# A nanobody against a putative restriction endonuclease domain from Nonomuraea

The target sequence: MLTPPDCSRWGDELLSSGVIMAAEVVSPTSTLADRVTKPRLYALGRVPVYLLIDPIAEPPAVTVYSNIQDGKYCTTTSVALGKRIHLPSPIDFELDTSMIRV

The starting nanobody: QVQLQESGGGLVQAGGSLRLSCAASGRILSIVTMGWYRQAPGKERELVATITISRSTKYADSVRGRFTIARDNAKNTVYLQMNSLNPEDTAVYYCNAITLEGNPLIFTLYWGQGTQVTVSS

Modelled complex:
Amino acid sequence: MLTPPDCSRWGDELLSSGVIMAAEVVSPTSTLADRVTKPRLYALGRVPVYLLIDPIAEPPAVTVYSNIQDGKYCTTTSVALGKRIHLPSPIDFELDTSMIRV
Amino acid sequence: QVQLQESGGGLVQAGGSLRLSCAASGRILSIVTMGWYRQAPGKERELVATITISRSTKYADSVRGRFTIARDNAKNTVYLQMNSLNPEDTAVYYCNAITLEGNPLIFTLYWGQGTQVTVSS
């Protein structure tokens, strides 16, 4: 029997070269995939950050998933679509979400 | 698929200046962020400076006011002007870049091989 992941921990190591973030834009036909399935798959694939641009949420939002523990993202941060959001380490970058709007 | 090549390192006397360059080559990609990190012997690699495509910058406190990061987006090149160098700046300096592909949106980190900077008393 496996215990749940320990989401109280946070890694601070610099990553080697490789994929560090994936982003998806939600559409009416992709809601389950982008909101549920892909964050699970990206965490299992050890992609450190998943960025979800959700223009059809109420209210429209941008969400950053991060802090993988035991194959699961343990931190989420959301802002209103069109606002700036901090992309955490390893990216460490302020994203203006108006630049990626569909 | 993207390669980063640093240049401009070397030996310099304390109080002197150096300018590092890092050129990205390979498949043409949108480069969102470029940066410089350094690693002294026996220490962990640490941030020196980063710069975004819109030229927003971030500096480590230890270099603020002495180092300036700049980028030439047409050449996919980032520079680090290092003034008022002291022996504590001695390290291997590494360039990195974060690129974006648009199908799906995938962000990838690349590191260069490093260039040695040595500051003598």

In the starting model, the nanobody's CDR3 pairs backbone to backbone with the target between Gly18 and Ala23. CDR2 reaches target Asp92 and Phe93, and the framework meets the target loop from Leu14 to Ser17. Numbering is sequential along each chain, not an antibody scheme.

Every structure and every effect on binding here is computed, not measured. Each round makes substitutions in the reference, the best nanobody so far.

## The CDR loops around the target's hydrophobic patch

Q: What is the verdict on valine in place of Ile31 with alanine in place of Val32: a help, a hindrance or neither?

A: A predicted help, and both are carried forward. Position 31 has no steady contact either way, but Ala32 settles against target Ile91 and Phe93, which valine did not. The pose shifts: binder Thr33 gains a hydrogen bond to the target backbone and binder Ile53 reaches Phe93, while binder Lys58 loses its salt bridge to Asp92. The smaller side chain may allow a closer approach, though neither substitution is tested alone.

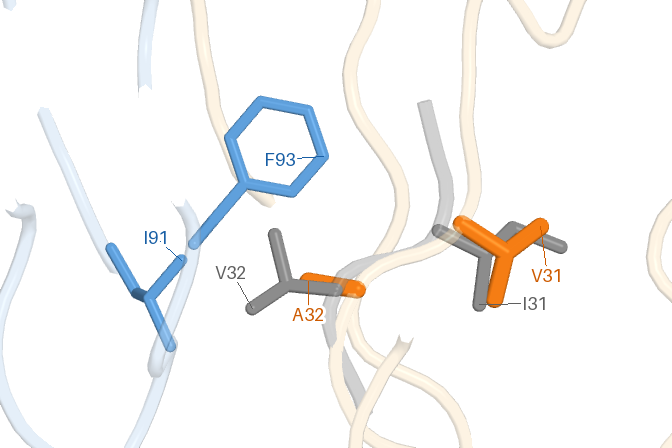
Alanine for Val32 and valine for Ile31 near target Ile91 and Phe93, with old side chains gray, new ones orange and target residues blue. These views use one predicted model apiece and draw its polar contacts as dashes; a bond that most other predictions lack is treated as absent in the text.

Q: Can a variant with serine in place of Thr52 and alanine in place of Leu109 out-bind the reference?

A: No, it is predicted to fall far short, with no reliable binding position. In the reference, Thr52 rests on target Asp92, and Leu109 covers target Leu15, Ser17 and Ile20. Both substitutions remove nonpolar surface, and either could matter.

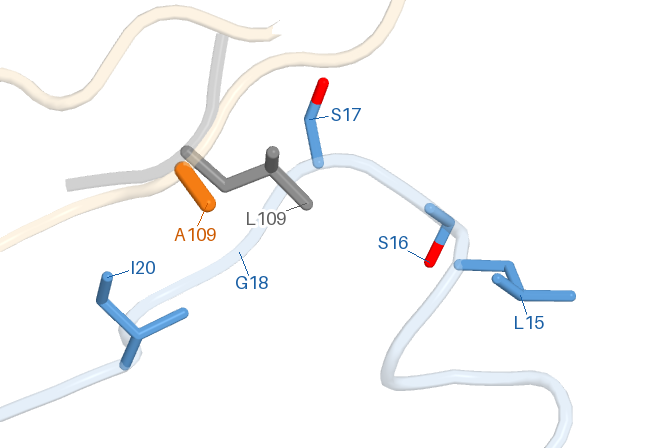
Alanine for Leu109, with target Leu15, Gly18 and Ile20.

Q: Would valine in place of Ala32, phenylalanine in place of Ile53 and valine in place of Ile106 improve on the reference?

A: No, a predicted setback. Val32 keeps target Phe93 but loses Ile91, and Phe53 loses its hold on Phe93. Val106 adds target Ala22 to its Val19 contact. The pose shifts and Thr33's hydrogen bond to Ile91 disappears, consistent with position 32 needing to stay small.

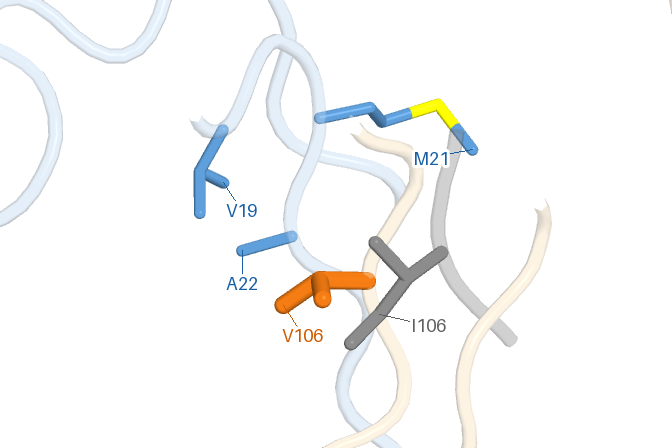
Valine for Ile106, with target Val19, Met21 and Ala22.

Q: Suppose serine goes in place of Thr52 and tyrosine in place of Phe107. What happens to binding?

A: Predicted binding decreases sharply, and no dependable complex emerges. Phe107 makes backbone hydrogen bonds with target Ile20 and Met21, and its ring nestles among Met21, Leu87, Ile91 and Phe93. A hydroxyl may be unwelcome in that greasy pocket, but the change beside target Asp92 could also be responsible.

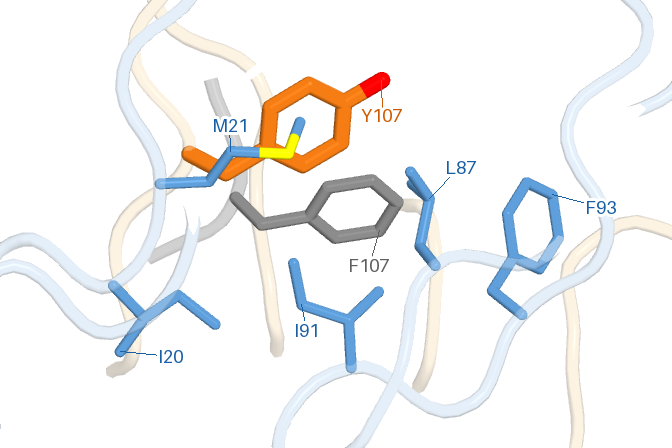
Tyrosine for Phe107, with target Met21, Leu87, Ile91 and Phe93.

## The CDR3 strand and its neighbours

Q: What does alanine in place of Leu109 do to affinity on its own?

A: It lowers predicted affinity. The backbone bonds to target Gly18 and the Ile20 contact survive, but the shorter side chain gives up Leu15 and Ser17. The loss is milder than in round 2, suggesting that Ser52 added to the damage there.

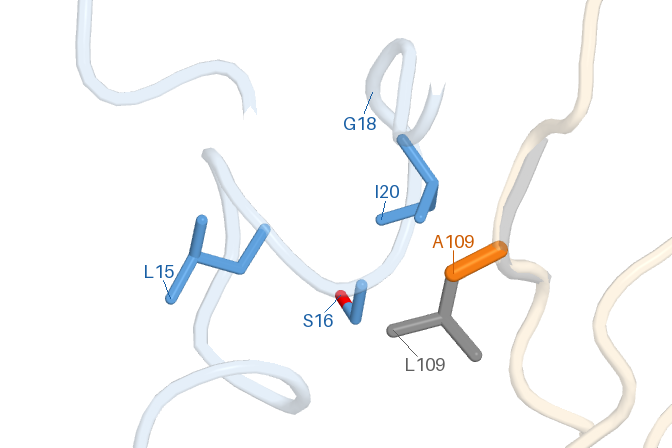
Alanine for Leu109, with target Leu15, Ser16, Gly18 and Ile20.

Q: Is a variant with glycine in place of Thr33, glutamate in place of Leu105 and lysine in place of Thr108 likely to gain or lose affinity?

A: It is expected to lose a great deal, and the model cannot place it with confidence. Glycine lacks the hydroxyl that Thr33 offers the backbone of target Pro90 and Ile91. Charges also arrive where Leu105 lay against target Met21 and Ile100, and Thr108 against Gly18. Any of the three could be costly.

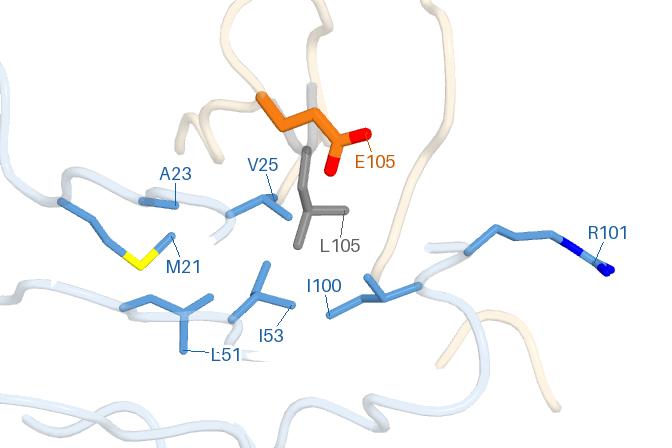
Glutamate for Leu105, with target Met21, Ala23 and Ile100.

Q: Do methionine in place of Ala32, phenylalanine in place of Thr33 and asparagine in place of Phe107 help or hinder?

A: A major hindrance, by prediction, leaving no trustworthy pose. Two larger side chains probably crowd the approach to target Pro90, Ile91 and Phe93, while a small polar amide replaces the ring that filled the pocket.

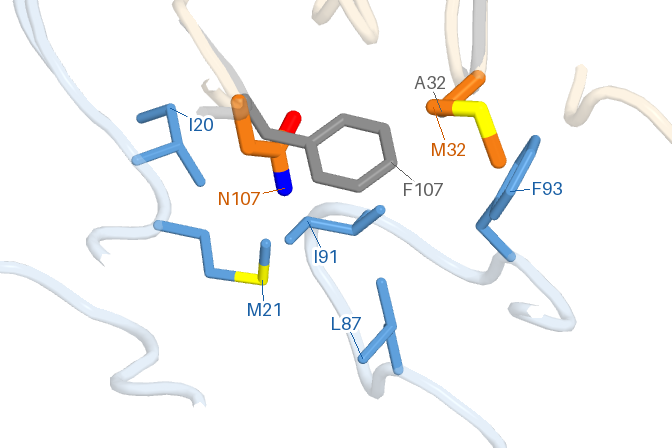
Asparagine for Phe107 and methionine for Ala32, with target Met21, Ile91 and Phe93.

Q: Can tryptophan in place of Thr33 with valine in place of Phe107 beat the reference?

A: No, it falls far short in the model, again without a settled pose. Valine is nonpolar but may be too short to span target Met21, Leu87, Ile91 and Phe93. Tryptophan, meanwhile, trades Thr33's compact hydrogen-bonding side chain for bulk.

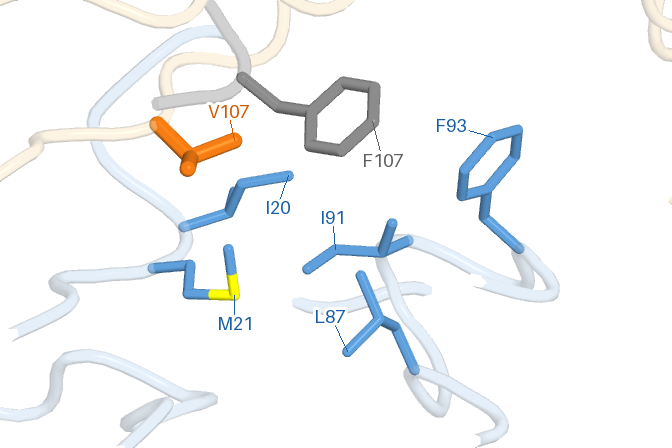
Valine for Phe107, with target Met21, Leu87, Ile91 and Phe93.

Q: Would asparagine in place of Ile106 be an improvement?

A: Yes, a predicted improvement, and it joins the reference. Ile106 leaned on target Val19, whereas asparagine only grazes Met21, and binder Thr108 picks up Val19. Side chains alternate faces along a strand, so position 106 probably points away from Phe107's pocket and can be polar. The contacts alone do not explain the gain.

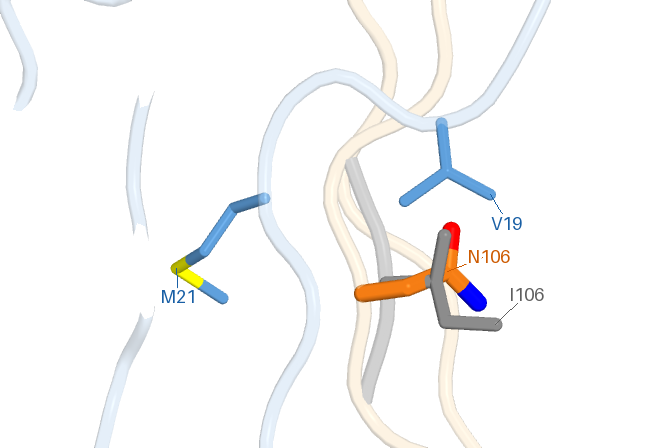
Asparagine for Ile106, with target Val19 and Met21.

Q: What happens to binding with tyrosine in place of Ile53, alanine in place of Ile98 and tyrosine in place of Thr108?

A: Computed binding drops steeply, and the pose becomes uncertain. Ile53 touched target Phe93, Ile98 bridged target Ile20 and Pro90, and Thr108 sat against Gly18 and Val19. Alanine may leave a gap, and a ring at 108 may not fit.

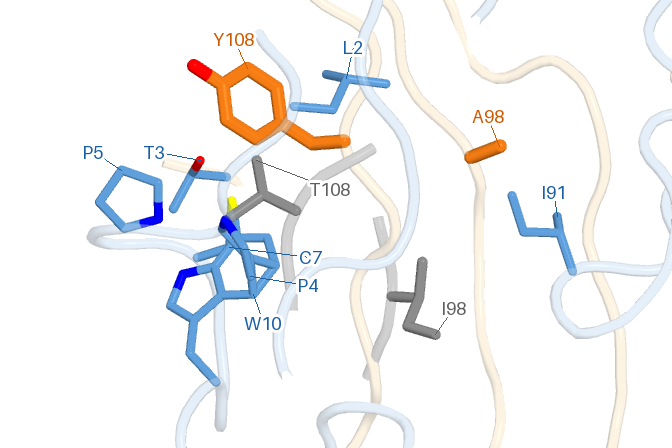
Tyrosine for Thr108 and alanine for Ile98, with target residues including Pro4, Trp10 and Ile91.

Q: What do tyrosine in place of Ile53, leucine in place of Glu101 and alanine in place of Leu109 do to affinity?

A: They raise predicted affinity, and all three are kept. Tyr53 maintains the contact with target Phe93, where two aromatic rings could pack well. Position 101 has no steady contact before or after. Ala109 keeps the Gly18 backbone bonds and touches target Ile20 instead of Leu15, while Thr108 loses Val19. Since Ala109 alone was unfavorable earlier, the gain may come from its companions or the changed background.

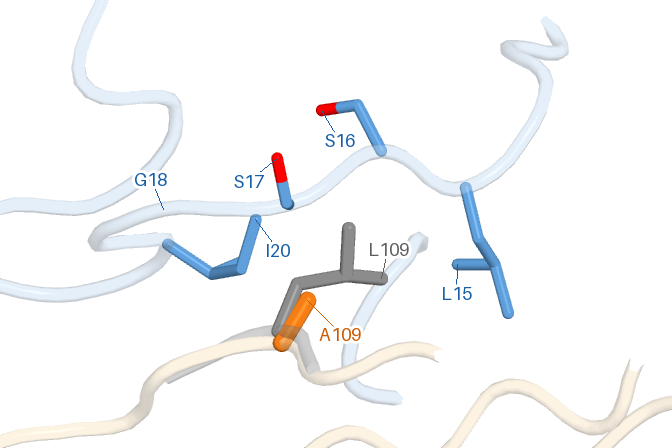
Alanine for Leu109, with target Leu15, Ser17, Gly18 and Ile20.

Q: Should histidine in place of Leu100 with tyrosine in place of Thr108 gain or lose affinity?

A: A heavy loss is predicted, with no convincing pose. Binder Leu100 only brushed target Leu95 and Met99, while Thr108 lay on Gly18. Both variants carrying Tyr108 fare badly, which casts suspicion on it without isolating it.

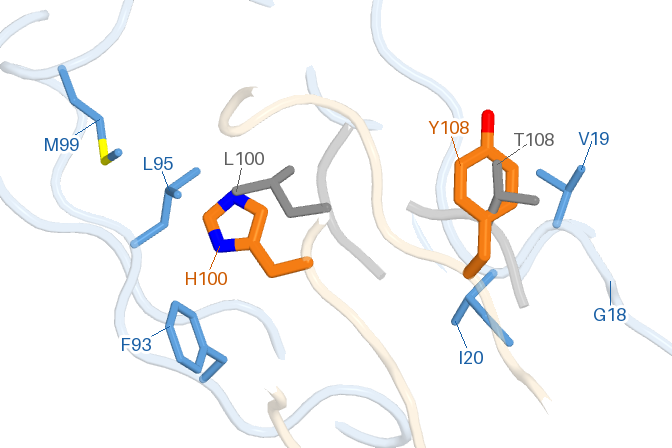
Tyrosine for Thr108 and histidine for Leu100, with target Gly18, Leu95 and Met99.

## The edges of the patch and the strand

Q: What is the verdict on alanine in place of Ser30, methionine in place of Leu100 and asparagine in place of Thr108?

A: A large predicted hindrance. Ala30 still meets target Phe93 and Met100 firms up against target Leu95, but Asn108 only skims Gly18, Val19 and Ile20. Threonine favors strands and asparagine does not, so the pairing may weaken, though losing Ser30 could matter as much.

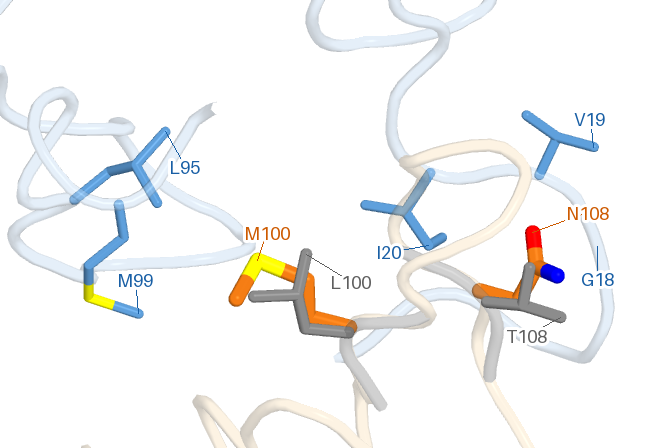
Asparagine for Thr108 and methionine for Leu100, with target Gly18, Val19 and Leu95.

Q: Can valine in place of Ser30 out-bind the reference?

A: No, it is modelled to fall far short. Valine touches target Phe93 just as serine did, and framework Tyr37 loses target Leu14. That hardly accounts for so large a drop; perhaps serine's hydroxyl helps shape CDR1.

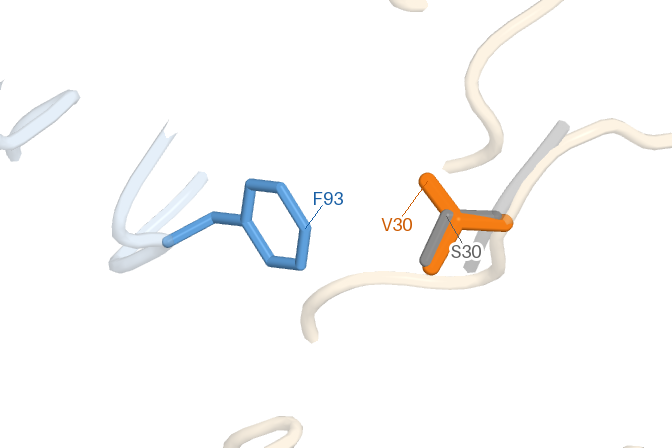
Valine for Ser30, with target Phe93.

Q: Would phenylalanine in place of Tyr53 with valine in place of Asn106 be a step up?

A: No, a predicted setback. Phe53 retains target Phe93, and Val106 swaps a glancing touch on Met21 for packing on Val19. The contacts do not explain the loss, but it agrees with round 9, where a polar residue at 106 outdid a branched nonpolar one.

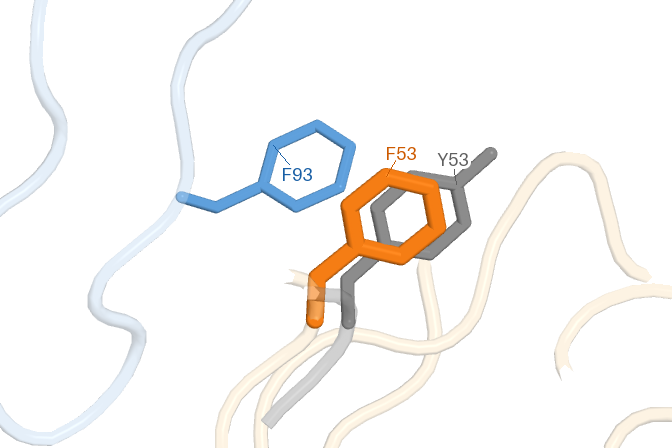
Phenylalanine for Tyr53, with target Phe93.

Q: If serine goes in place of Ala109, what happens to binding?

A: Predicted binding decreases. The backbone bonds to target Gly18 and the contact with Ile20 both remain. The likely cost is a hydroxyl, harder to shed water from, set against a nonpolar side chain.

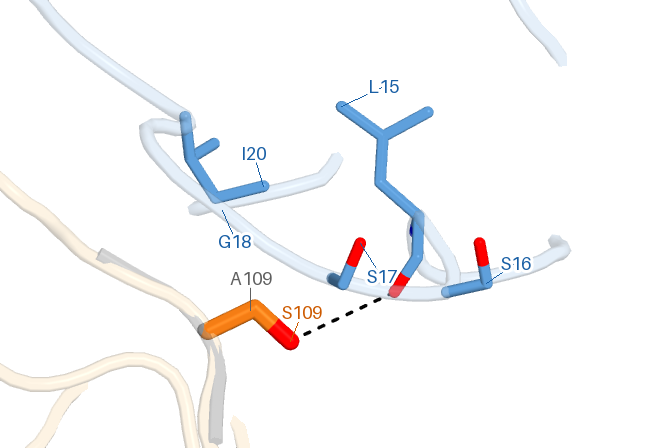
Serine for Ala109, with target Leu15, Gly18 and Ile20.

Q: What do phenylalanine in place of Ser30 and glutamate in place of Leu105 do to affinity?

A: They lower predicted affinity greatly, and no firm pose is found. Leu105 covered target Ala23 and Ile100, a poor setting for a charge. Phenylalanine also removes the serine beside target Phe93, whose replacement was costly in round 14.

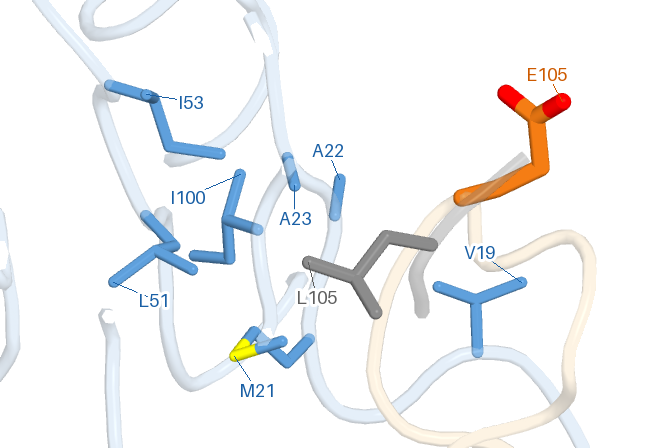
Glutamate for Leu105, with target Met21, Ala23 and Ile100.

Q: Are histidine in place of Thr33, lysine in place of Thr52 and arginine in place of Tyr53 likely to gain or lose affinity?

A: A large loss is expected. Lys52 adds a salt bridge to target Asp92, but His33 loses the hydrogen bonds to Pro90 and Ile91, and Arg53 scarcely reaches Phe93. Binder Ala32 and Ile98 also shed contacts. One charge pair apparently cannot repay that lost fit.

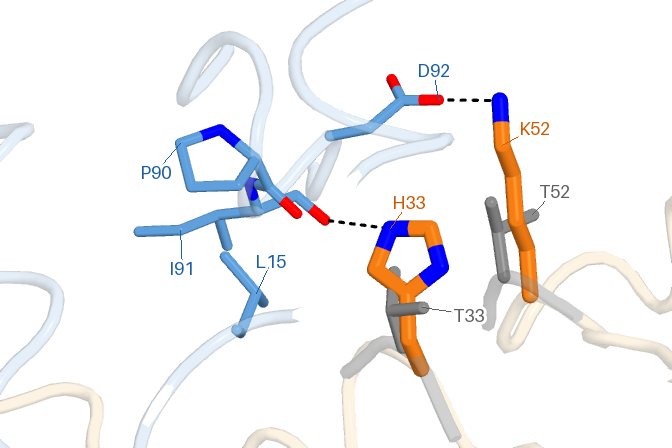
Histidine for Thr33 and lysine for Thr52, with target Pro90, Ile91 and Asp92.

## What the target wants

The best design comes from round 11 and carries Val31, Ala32, Tyr53, Leu101, Asn106 and Ala109. Its modelled interface is confident, and it is predicted to bind far better than the start.

Its sequence: QVQLQESGGGLVQAGGSLRLSCAASGRILSVATMGWYRQAPGKERELVATITYSRSTKYADSVRGRFTIARDNAKNTVYLQMNSLNPEDTAVYYCNAITLLGNPLNFTAYWGQGTQVTVSS

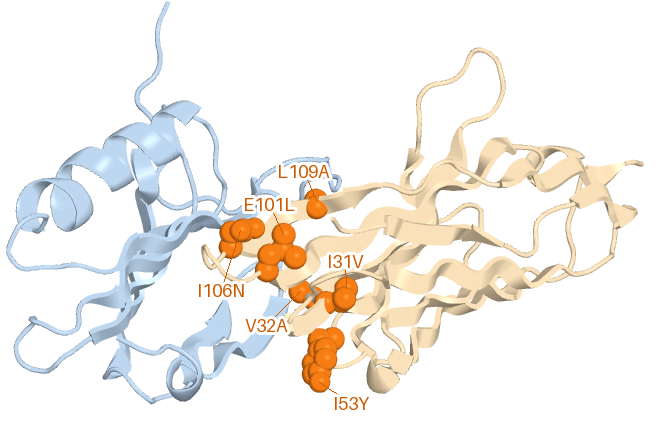
The final complex, target pale blue and nanobody pale orange, with side chains that differ from the start as orange spheres.

The predictions favor a CDR3 that pairs with the backbone of target Gly18, Ile20 and Met21 through binder positions 107 and 109. Nonpolar side chains surround this pairing: Phe107 in the pocket, Ile98 across target Leu15, Ile20, Pro90 and Ile91, and Leu105 on target Ala23 and Ile100. Position 109 does better nonpolar than as serine, 106 prefers asparagine to isoleucine, and 108 is best left as threonine.

Around target Pro90 to Phe93, they favor compact binder residues, namely Ser30, Ala32, hydrogen-bonding Thr33 and Thr52, with Tyr53 alongside. Binder Tyr37 and Trp111 cover the target's Leu14 to Ser17 loop, and Lys58 pairs with target Asp12.

The predictions discourage bulk at 30, 32, 33 and 108, charge at 105, and replacing Phe107. Most of these warnings come from combined substitutions, so they are less certain than the single-substitution results at 30, 106 and 109.